# Reading a nanobody interface: dehydratase GME11372

The target is GME11372, a dehydratase from the fungus Pestalotiopsis microspora. The site considered here combines strands, neighbouring loops and part of a helix, with a mixture of nonpolar and charged side chains.

Target sequence: MSSQPAADDVIGCLAAVYDWAESFDTKDWDRLRTVLAPTMRIDYTQVMGKIWESMPADDFIPLASDPKFLGNPLLKTQHFIGASKWEKTSDDEITGRHQVRVAHQRYADSGMKEVAKKGHAHGGATTWFKRVDGVWKFAGLCPDIRWSEYNYDEMFGEN

The binder is a 126-residue nanobody (VHH), whose recognition loops are CDR1, CDR2 and CDR3.

Starting sequence: EVQLLESGGGLVQPGGSLRLSCAASGFTFRNAAMSWVRQAPGKGPEWVSGISGRAGITYYADSVQGRFTISRDNSKNTLYLQMNSLRAEDTAVYYCARISPDATSLYYSVDEIDSRGQGTLVTVSS

A model of the two together, with the target as the first chain:
């Protein structure tokens, strides 16, 4: 049985998902480490074709920060998280459901002036949070890409 | 029903090139992680190359790094393997494979395959 979380729980989860998104958008991987639960559910079915039911945070960070993925220094992103719904699934677990848009723009070189490609994903996401030592931590996500535009399918991997 | 059909194999001299293709159907191709696996006569299967779903991140076995290029065309549901600088040890039946979404490894391997085609023979003969 699930319930609506208390307001302070929601504020904590909002802070966690903000720090998660901001970490990717500014490529601050040390910040990312501070927001993650020790183990995570990563459902990247639509992104990488794989699901990890219990991925250690120490494995997630190299995955996300890979220069072939979100760690590409020529790639700028904006993970915009809009309206959200929250469900408390246990005393220490919350599920979030969000409207999401992610903008991507990859530049031709380190001058960061000439745009080589752009591509944007639109849809939603499910997020999972665990309370760890009294603090809500980001514990996973499942993107739900409903449509995309421009060169989204070519945004990652090789230049 | 997952269907994978490889083509493009043949006889080629050392140093030559071939391009393999794999027509895919029965699943959402653009989301799926895909790989090429080969099996030489009398040997076990060997993972060659993999490509993630929409992220398009590519991975290669050490034995083919720099010589082979995996790619995909999501609009045509087709996976490719460009093989350059071919060597006698590249002789094998090459299989197009879908990687299980339930796999727990960060890297693609033979153990993560849930579907493969019937294969296409590549012979590199000096």
């Amino acid at each position: 049985m699930s319930s609506q979380p208390a307001a302070d729980d929601v504020i904590g989860c909002l802070a966690a998902v903000y720090d998660w998104a901001e970490s990717f958008d500014t490529k601050d991987w040390d910040r990312l480490r501070t927001v993650l639960a020790p183990t995570m559910r990563i459902d990247y079915t639509q992104v990488m074709g794989k699901i990890w039911e219990s991925m250690p945070a120490d494995d997630f960070i190299p995955l996300a920060s890979d220069p072939k993925f979100l760690g590409n220094p020529l790639l700028k992103t904006q993970h915009f998280i809009g309206a959200s719904k929250w469900e408390k699934t246990s005393d220490d677990e919350i599920t979030g459901r969000h409207q999401v848009r992610v903008a991507h723009q990859r530049y031709a070189d380190s001058g960061m002036k000439e745009v080589a490609k752009k591509g944007h994903a639109h849809g939603g996401a499910t997020t999972w949070f665990k309370r760890v030592d009294g603090v809500w931590k980001f514990a996973g996500l499942c993107p739900d890409i409903r449509w995309s535009e421009y060169n989204y399918d070519e945004m990652f991997g090789e230049n | 029903e997952v269907q994978l059909l490889e083509s493009g194999g043949g006889l080629v001299q050392p140093g030559g090139s071939l391009r393999l293709s794999c027509a895919a159907s029965g699943f959402t191709f653009r989301n799926a992680a895909m790989s090429w696996v080969r099996q030489a006569p009398g040997k076990g299967p060997e993972w060659v190359s993999g490509i993630s779903g929409r992220a398009g991140i590519t991975y290669y076995a050490d034995s083919v790094q720099g010589r082979f290029t995996i790619s995909r065309d999501n609009s045509k549901n087709t996976l490719y393997l460009q093989m350059n600088s071919l060597r006698a040890e590249d002789t094998a039946v090459y299989y197009c494979a879908r990687i299980s979404p339930d796999a727990t490894s960060l890297y693609y391997s033979v153990d993560e395959i849930d579907s493969r085609g019937q294969g296409t023979l590549v012979t590199v003969s000096s």

Numbering runs sequentially along each chain and follows no antibody scheme. All structures and outcomes here are model-based predictions, untested by experiment. Each round is compared with the parent sequence, meaning the best design up to that point.

## Round 1

What does p.Thr58Glu do in the binder's CDR2?

Result: The variant ranks about level with the parent sequence and is not kept. Binder Thr58 hydrogen-bonds through its backbone to target Lys68. Glutamate forms a salt bridge with that lysine but also sits near the negatively charged target Glu158, so attraction and repulsion may cancel.

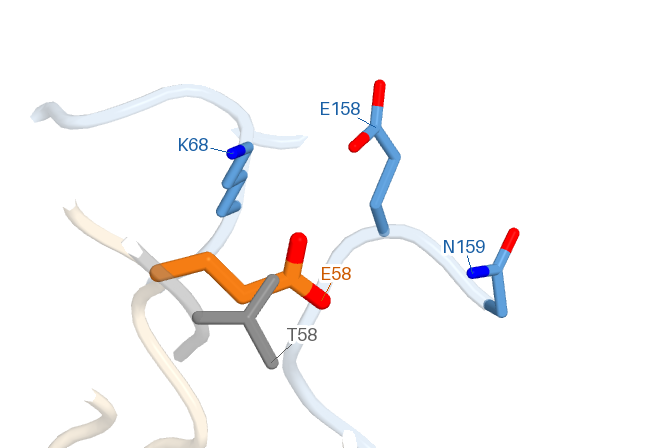
The p.Thr58Glu substitution, with the old side chain in gray, the new one in orange and target Lys68, Glu158 and Asn159 in blue. Only one of the repeated predictions is pictured each time, with dashes for its possible hydrogen bonds; the text follows the consensus of the predictions, so the two can differ.

## Round 2

How does p.Pro101Leu in CDR3 fare?

Result: It outperforms the parent sequence in silico by a wide margin and replaces it. Binder Pro101 makes a backbone hydrogen bond with target Ile51. Leucine keeps this bond and adds packing against target Thr45, Gly49, Lys50 and Ile51. Its branched, nonpolar side chain probably covers surface that the compact proline ring cannot reach.

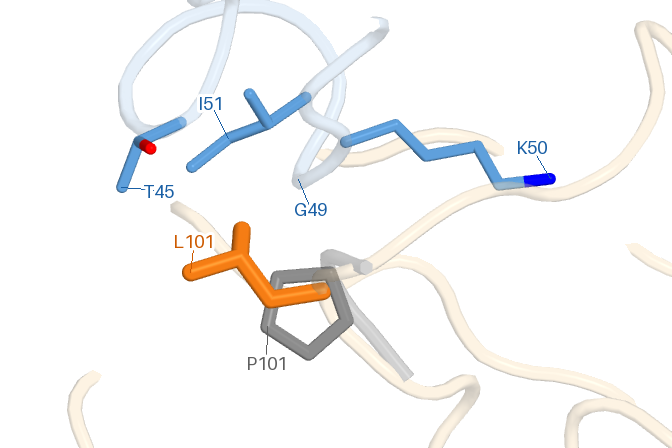
The p.Pro101Leu substitution beside target Thr45, Gly49, Lys50 and Ile51.

## Round 3

What follows from p.Gly53Tyr + p.Ser105Val, in CDR2 and CDR3?

Result: The pair scores far below the parent sequence and is dropped. Beforehand, binder Gly53 shares a backbone hydrogen bond with target Met48, while binder Ser105 only grazes target Lys50 and Trp52. The variant cannot be placed reliably on the target. Tyrosine may crowd a close approach between backbones, but the effects of the two substitutions cannot be separated.

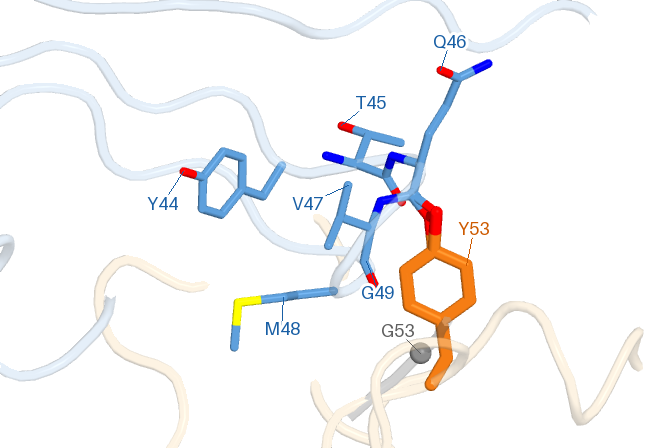
The p.Gly53Tyr substitution with the target stretch from Tyr44 to Gly49.

## Round 4

Does p.Thr58Lys in CDR2 change the ranking?

Result: The ranking hardly moves, and the parent sequence stays. Lysine, like threonine, bonds to target Lys68 through its backbone, which may explain the indifference to the side chain. Elsewhere, binder Thr104 gains a hydrogen bond to target Trp52, and binder Leu106 loses contact with target Asp59.

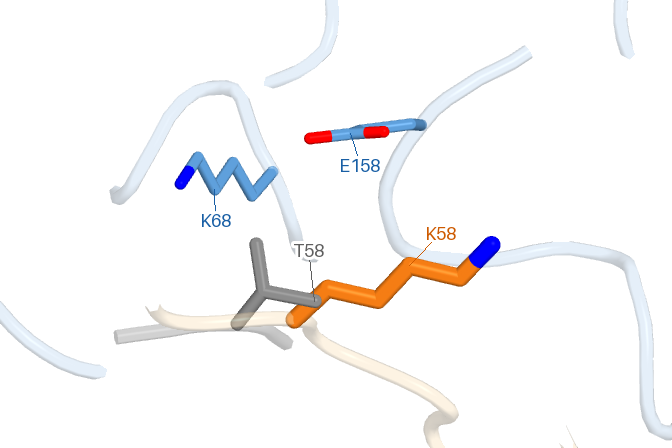
The p.Thr58Lys substitution near target Lys68 and Glu158.

## Round 5

What is the effect of p.Ala55Ser + p.Ala103Gly, in CDR2 and CDR3?

Result: The modelled interface improves slightly, and both substitutions carry forward. Binder Ser55 retains alanine's backbone bond with target Val47 and its packing against target Val47, Phe69 and Phe156. It adds a side-chain hydrogen bond to the Val47 backbone and contact with target Met48. At binder position 103, glycine trades packing against target Lys50 for a backbone bond with target Ile51. Either change, or both, could supply the gain.

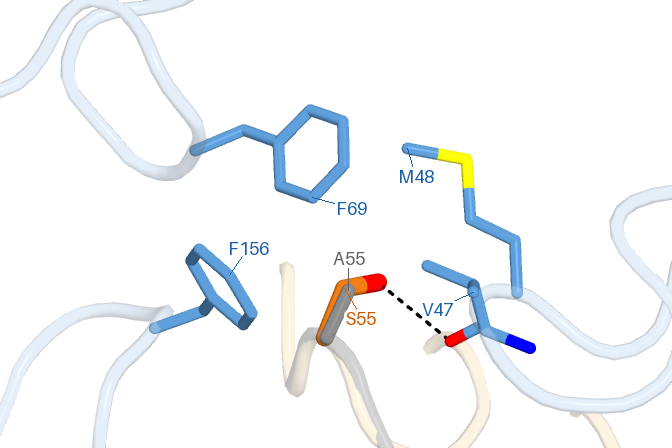
The p.Ala55Ser substitution among target Val47, Met48, Phe69 and Phe156.

## Round 6

How does the design respond to p.Arg54Ser + p.Ile99Tyr, in CDR2 and CDR3?

Result: It ranks far worse, so neither substitution is kept. In the parent sequence, binder Arg54 lies against target Gln46, Ile145 and Tyr152 and shares a backbone bond with target Val47. Binder Ile99 scarcely reaches target Lys50. The variant yields no trustworthy bound arrangement. Lost arginine packing and added tyrosine bulk are both plausible causes.

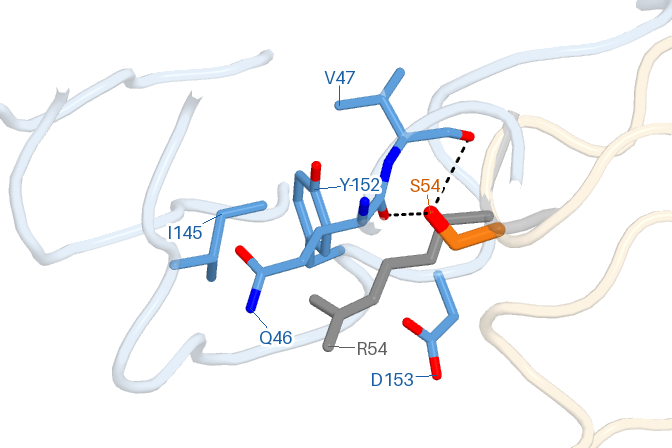
The p.Arg54Ser substitution with target Gln46, Val47, Ile145, Tyr152 and Asp153.

## Round 7

What does p.Thr58Lys do now that the binder carries Ser55 and Gly103?

Result: It again scores on a par with the parent sequence, and Thr58 stays. The backbone bond to target Lys68 persists, and the new lysine touches target Glu158. Target Asp153 gains a hydrogen bond from binder Asn74 but loses its salt bridge with binder Arg30, an exchange that brings no evident benefit.

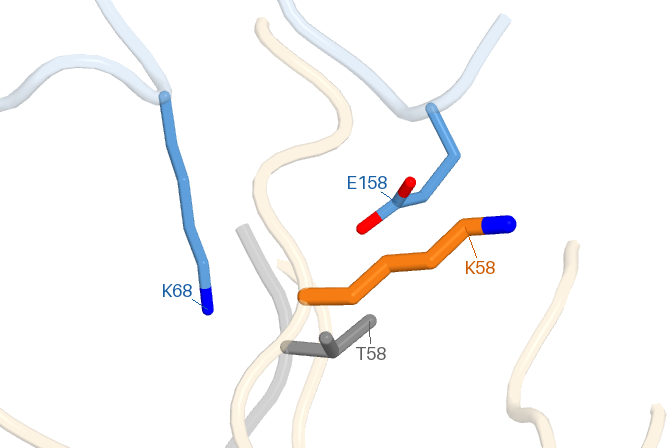
The p.Thr58Lys substitution alongside target Lys68 and Glu158.

## Round 8

Where does p.Ser55Tyr in CDR2 rank?

Result: It scores slightly above the parent sequence and takes its place. Tyrosine gives up serine's side-chain hydrogen bond but keeps the backbone bond with target Val47 and the packing against target Val47, Met48, Phe69 and Phe156. An aromatic ring plausibly suits this nonpolar patch better than a small polar group. Binder framework residue Asn74 also gains a hydrogen bond to target Asp153.

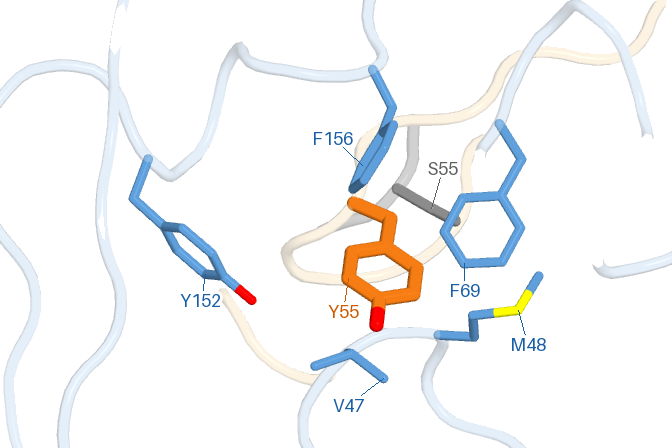
The p.Ser55Tyr substitution among target Val47, Met48, Phe69, Tyr152 and Phe156.

## Round 9

What happens with p.Asp102Phe in CDR3?

Result: The substitution is expected to make little difference and is set aside. Binder Asp102 only brushes target Lys50 and Ile51, whereas phenylalanine rests against Ile51. Shifts elsewhere, including loss of the salt bridge between binder Arg30 and target Asp153, may offset the added packing.

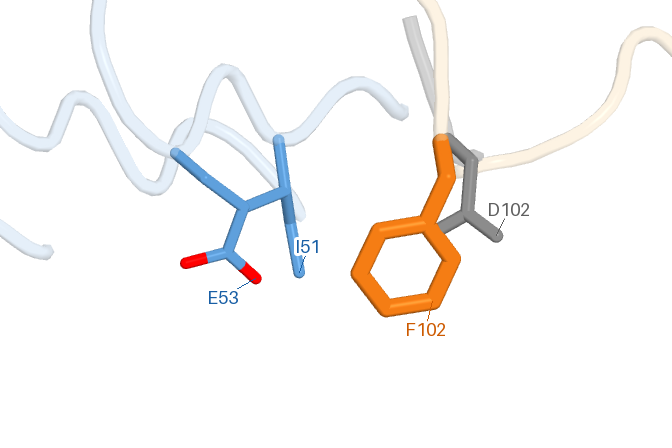
The p.Asp102Phe substitution beside target Ile51 and Glu53.

## Round 10

How does p.Thr104Ser in CDR3 compare?

Result: The two designs rank about equally, so the parent sequence stands. Both threonine and serine make only glancing contact with target Trp52, suggesting that threonine's extra methyl group contributes little here.

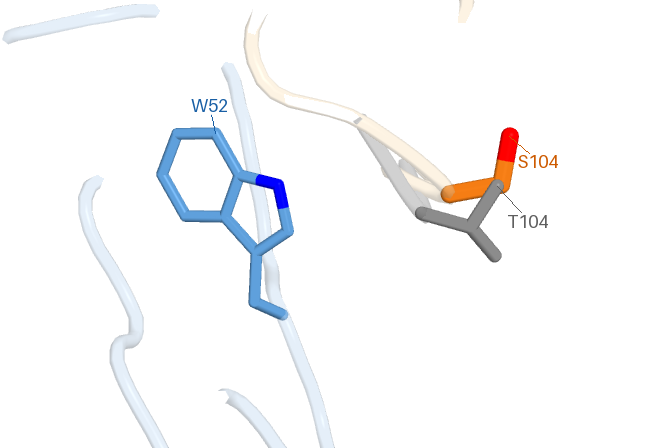
The p.Thr104Ser substitution next to target Trp52.

## Round 11

What does p.Leu101Trp do in CDR3?

Result: The modelled interface deteriorates sharply, and leucine stays. Tryptophan preserves the backbone bond and packing with target Ile51 but loses leucine's contacts with target Thr45, Gly49 and Lys50. Binder Leu106 also loses its packing against target Trp52, and binder Arg54 changes partners. The broad, rigid indole probably cannot settle where leucine fits.

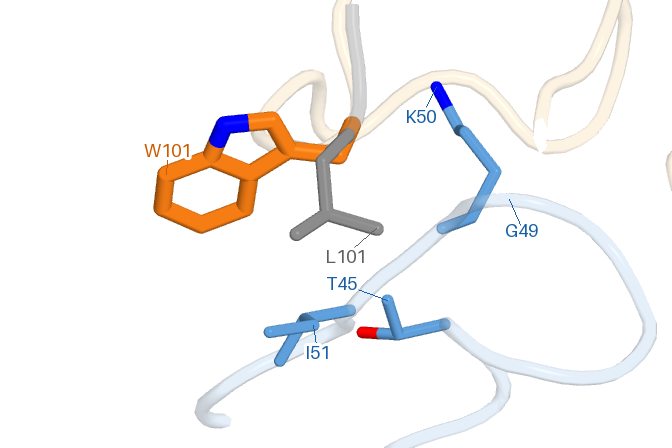
The p.Leu101Trp substitution beside target Thr45, Gly49, Lys50 and Ile51.

## Round 12

How does p.Arg54Val in CDR2 fare?

Result: It underperforms in silico and is discarded. Valine keeps the backbone bond with target Val47 and contact with target Tyr152, but lacks arginine's packing against target Gln46 and Ile145. Reach seems to matter, since arginine's long side chain offers packing surface as well as charge.

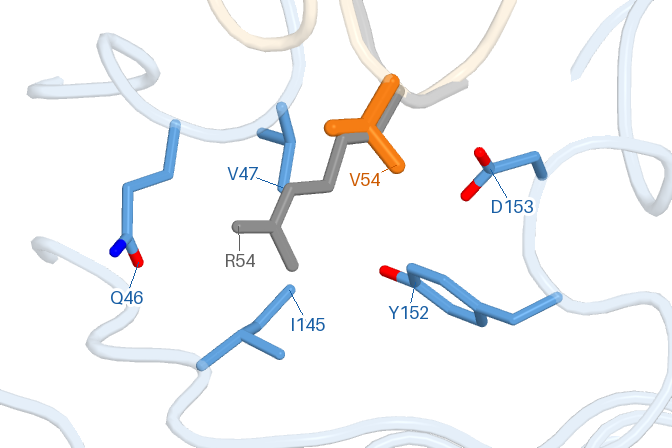
The p.Arg54Val substitution with target Gln46, Val47, Ile145, Tyr152 and Asp153.

## Round 13

What is the effect of p.Tyr55Met in CDR2?

Result: This substitution is expected to hurt, so tyrosine remains. Methionine keeps the same backbone bond and the same target neighbours, Val47, Met48, Phe69 and Phe156, so the local contacts do not explain the drop. A flexible chain may fit the patch less well than a flat ring. Farther away, binder Asn31 and Arg54 both lose contact with target Gln46.

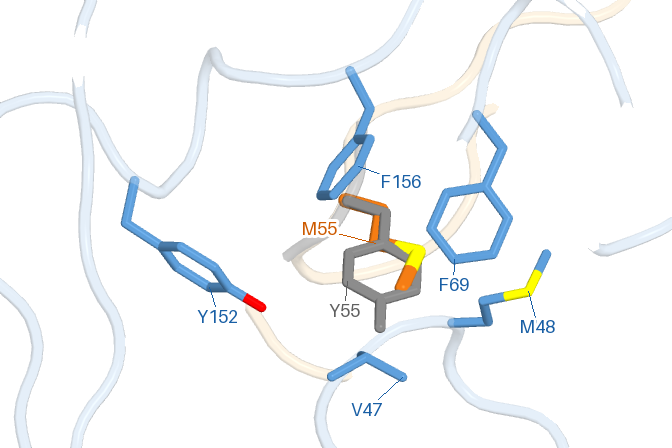
The p.Tyr55Met substitution among target Val47, Met48, Phe69, Tyr152 and Phe156.

## Round 14

Where does p.Tyr55His in CDR2 rank?

Result: It roughly matches the parent sequence and is not adopted. Histidine keeps the backbone bond and packs against target Val47, Phe69 and Phe156, losing target Met48 but gaining a hydrogen bond to target Tyr152. This supports the idea that a ring suits the position.

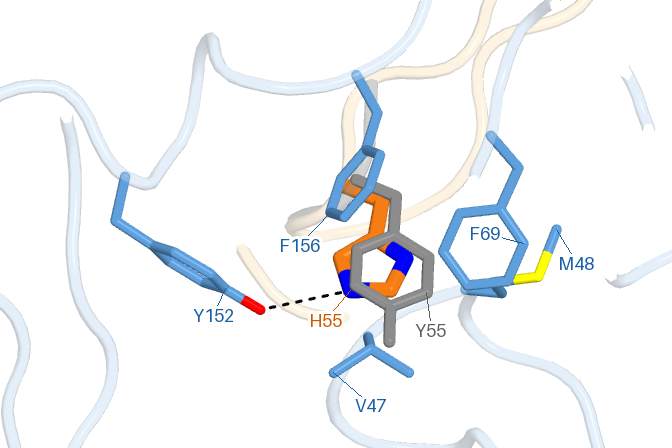
The p.Tyr55His substitution among target Val47, Met48, Phe69, Tyr152 and Phe156.

## Round 15

What follows from p.Asn31His + p.Ala32Gln in CDR1?

Result: The pair probably ranks worse and is not kept. Binder His31 reproduces asparagine's contact with target Gln46 and backbone bond with target Gly49. Binder Ala32 just skims Gly49, and its glutamine replacement finds no consistent partner. Any cost may be indirect: binder Arg30 loses its salt bridge, and binder Arg54 shifts its packing from target Gln46 and Ile145 to target Val47. Neither substitution can be singled out.

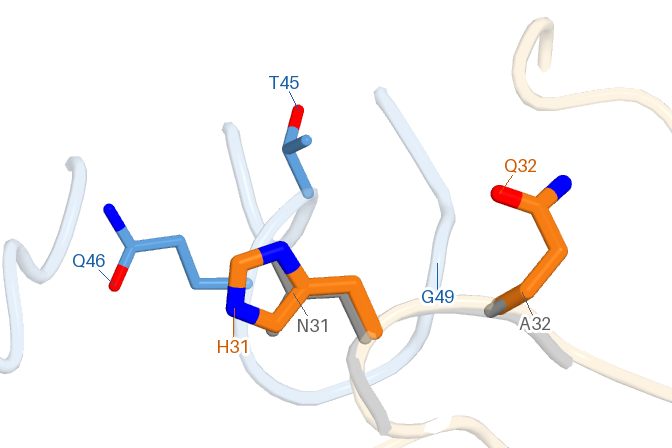
The p.Asn31His + p.Ala32Gln substitutions near target Thr45, Gln46 and Gly49.

## The resulting design

The overall best design emerges from round 8 and differs from the start by p.Ala55Tyr + p.Pro101Leu + p.Ala103Gly. It ranks far better than the starting nanobody, and its interface is predicted with confidence.

Final sequence: EVQLLESGGGLVQPGGSLRLSCAASGFTFRNAAMSWVRQAPGKGPEWVSGISGRYGITYYADSVQGRFTISRDNSKNTLYLQMNSLRAEDTAVYYCARISLDGTSLYYSVDEIDSRGQGTLVTVSS

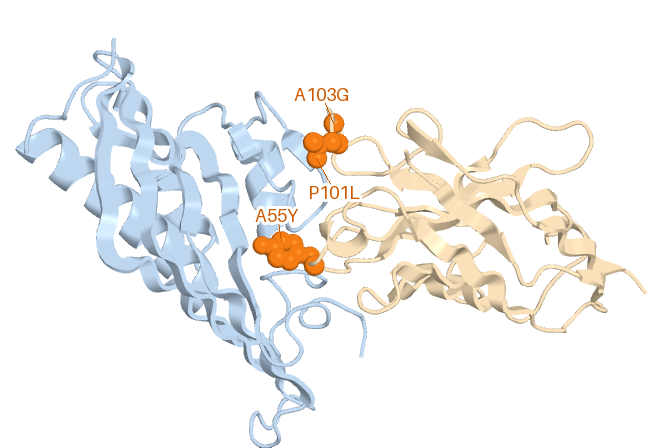
The whole final complex, with the target in pale blue, the binder in pale orange and side chains that differ from the start as orange spheres.

## What this target wants from a binder

The predictions favor backbone hydrogen bonds along the target stretch from Val47 to Trp52, reinforced by well-fitted side chains. The clearest preference is at binder position 101, where medium-sized, branched leucine ranks far above proline or tryptophan. Binder position 55 favors a ring, tyrosine or histidine, against target Val47, Phe69 and Phe156. At binder position 54, long arginine is preferred to short valine.

In supporting roles, binder Ile57 lies against target Lys68 and Phe69, and binder Leu106 against target Trp52, Asp59 and Leu63. Target Lys50 receives packing from binder Tyr108 and a salt bridge from binder Glu112. None of these binder residues is varied, and the contribution of binder Gly103 is never isolated.

The substitutions tried at binder positions 58, 102 and 104 make little predicted difference. The models argue against oversizing position 101, shortening position 54 or replacing the ring at 55 with methionine. They also suggest caution with bulky residues at binder positions 53 and 99, although that evidence comes only from paired substitutions.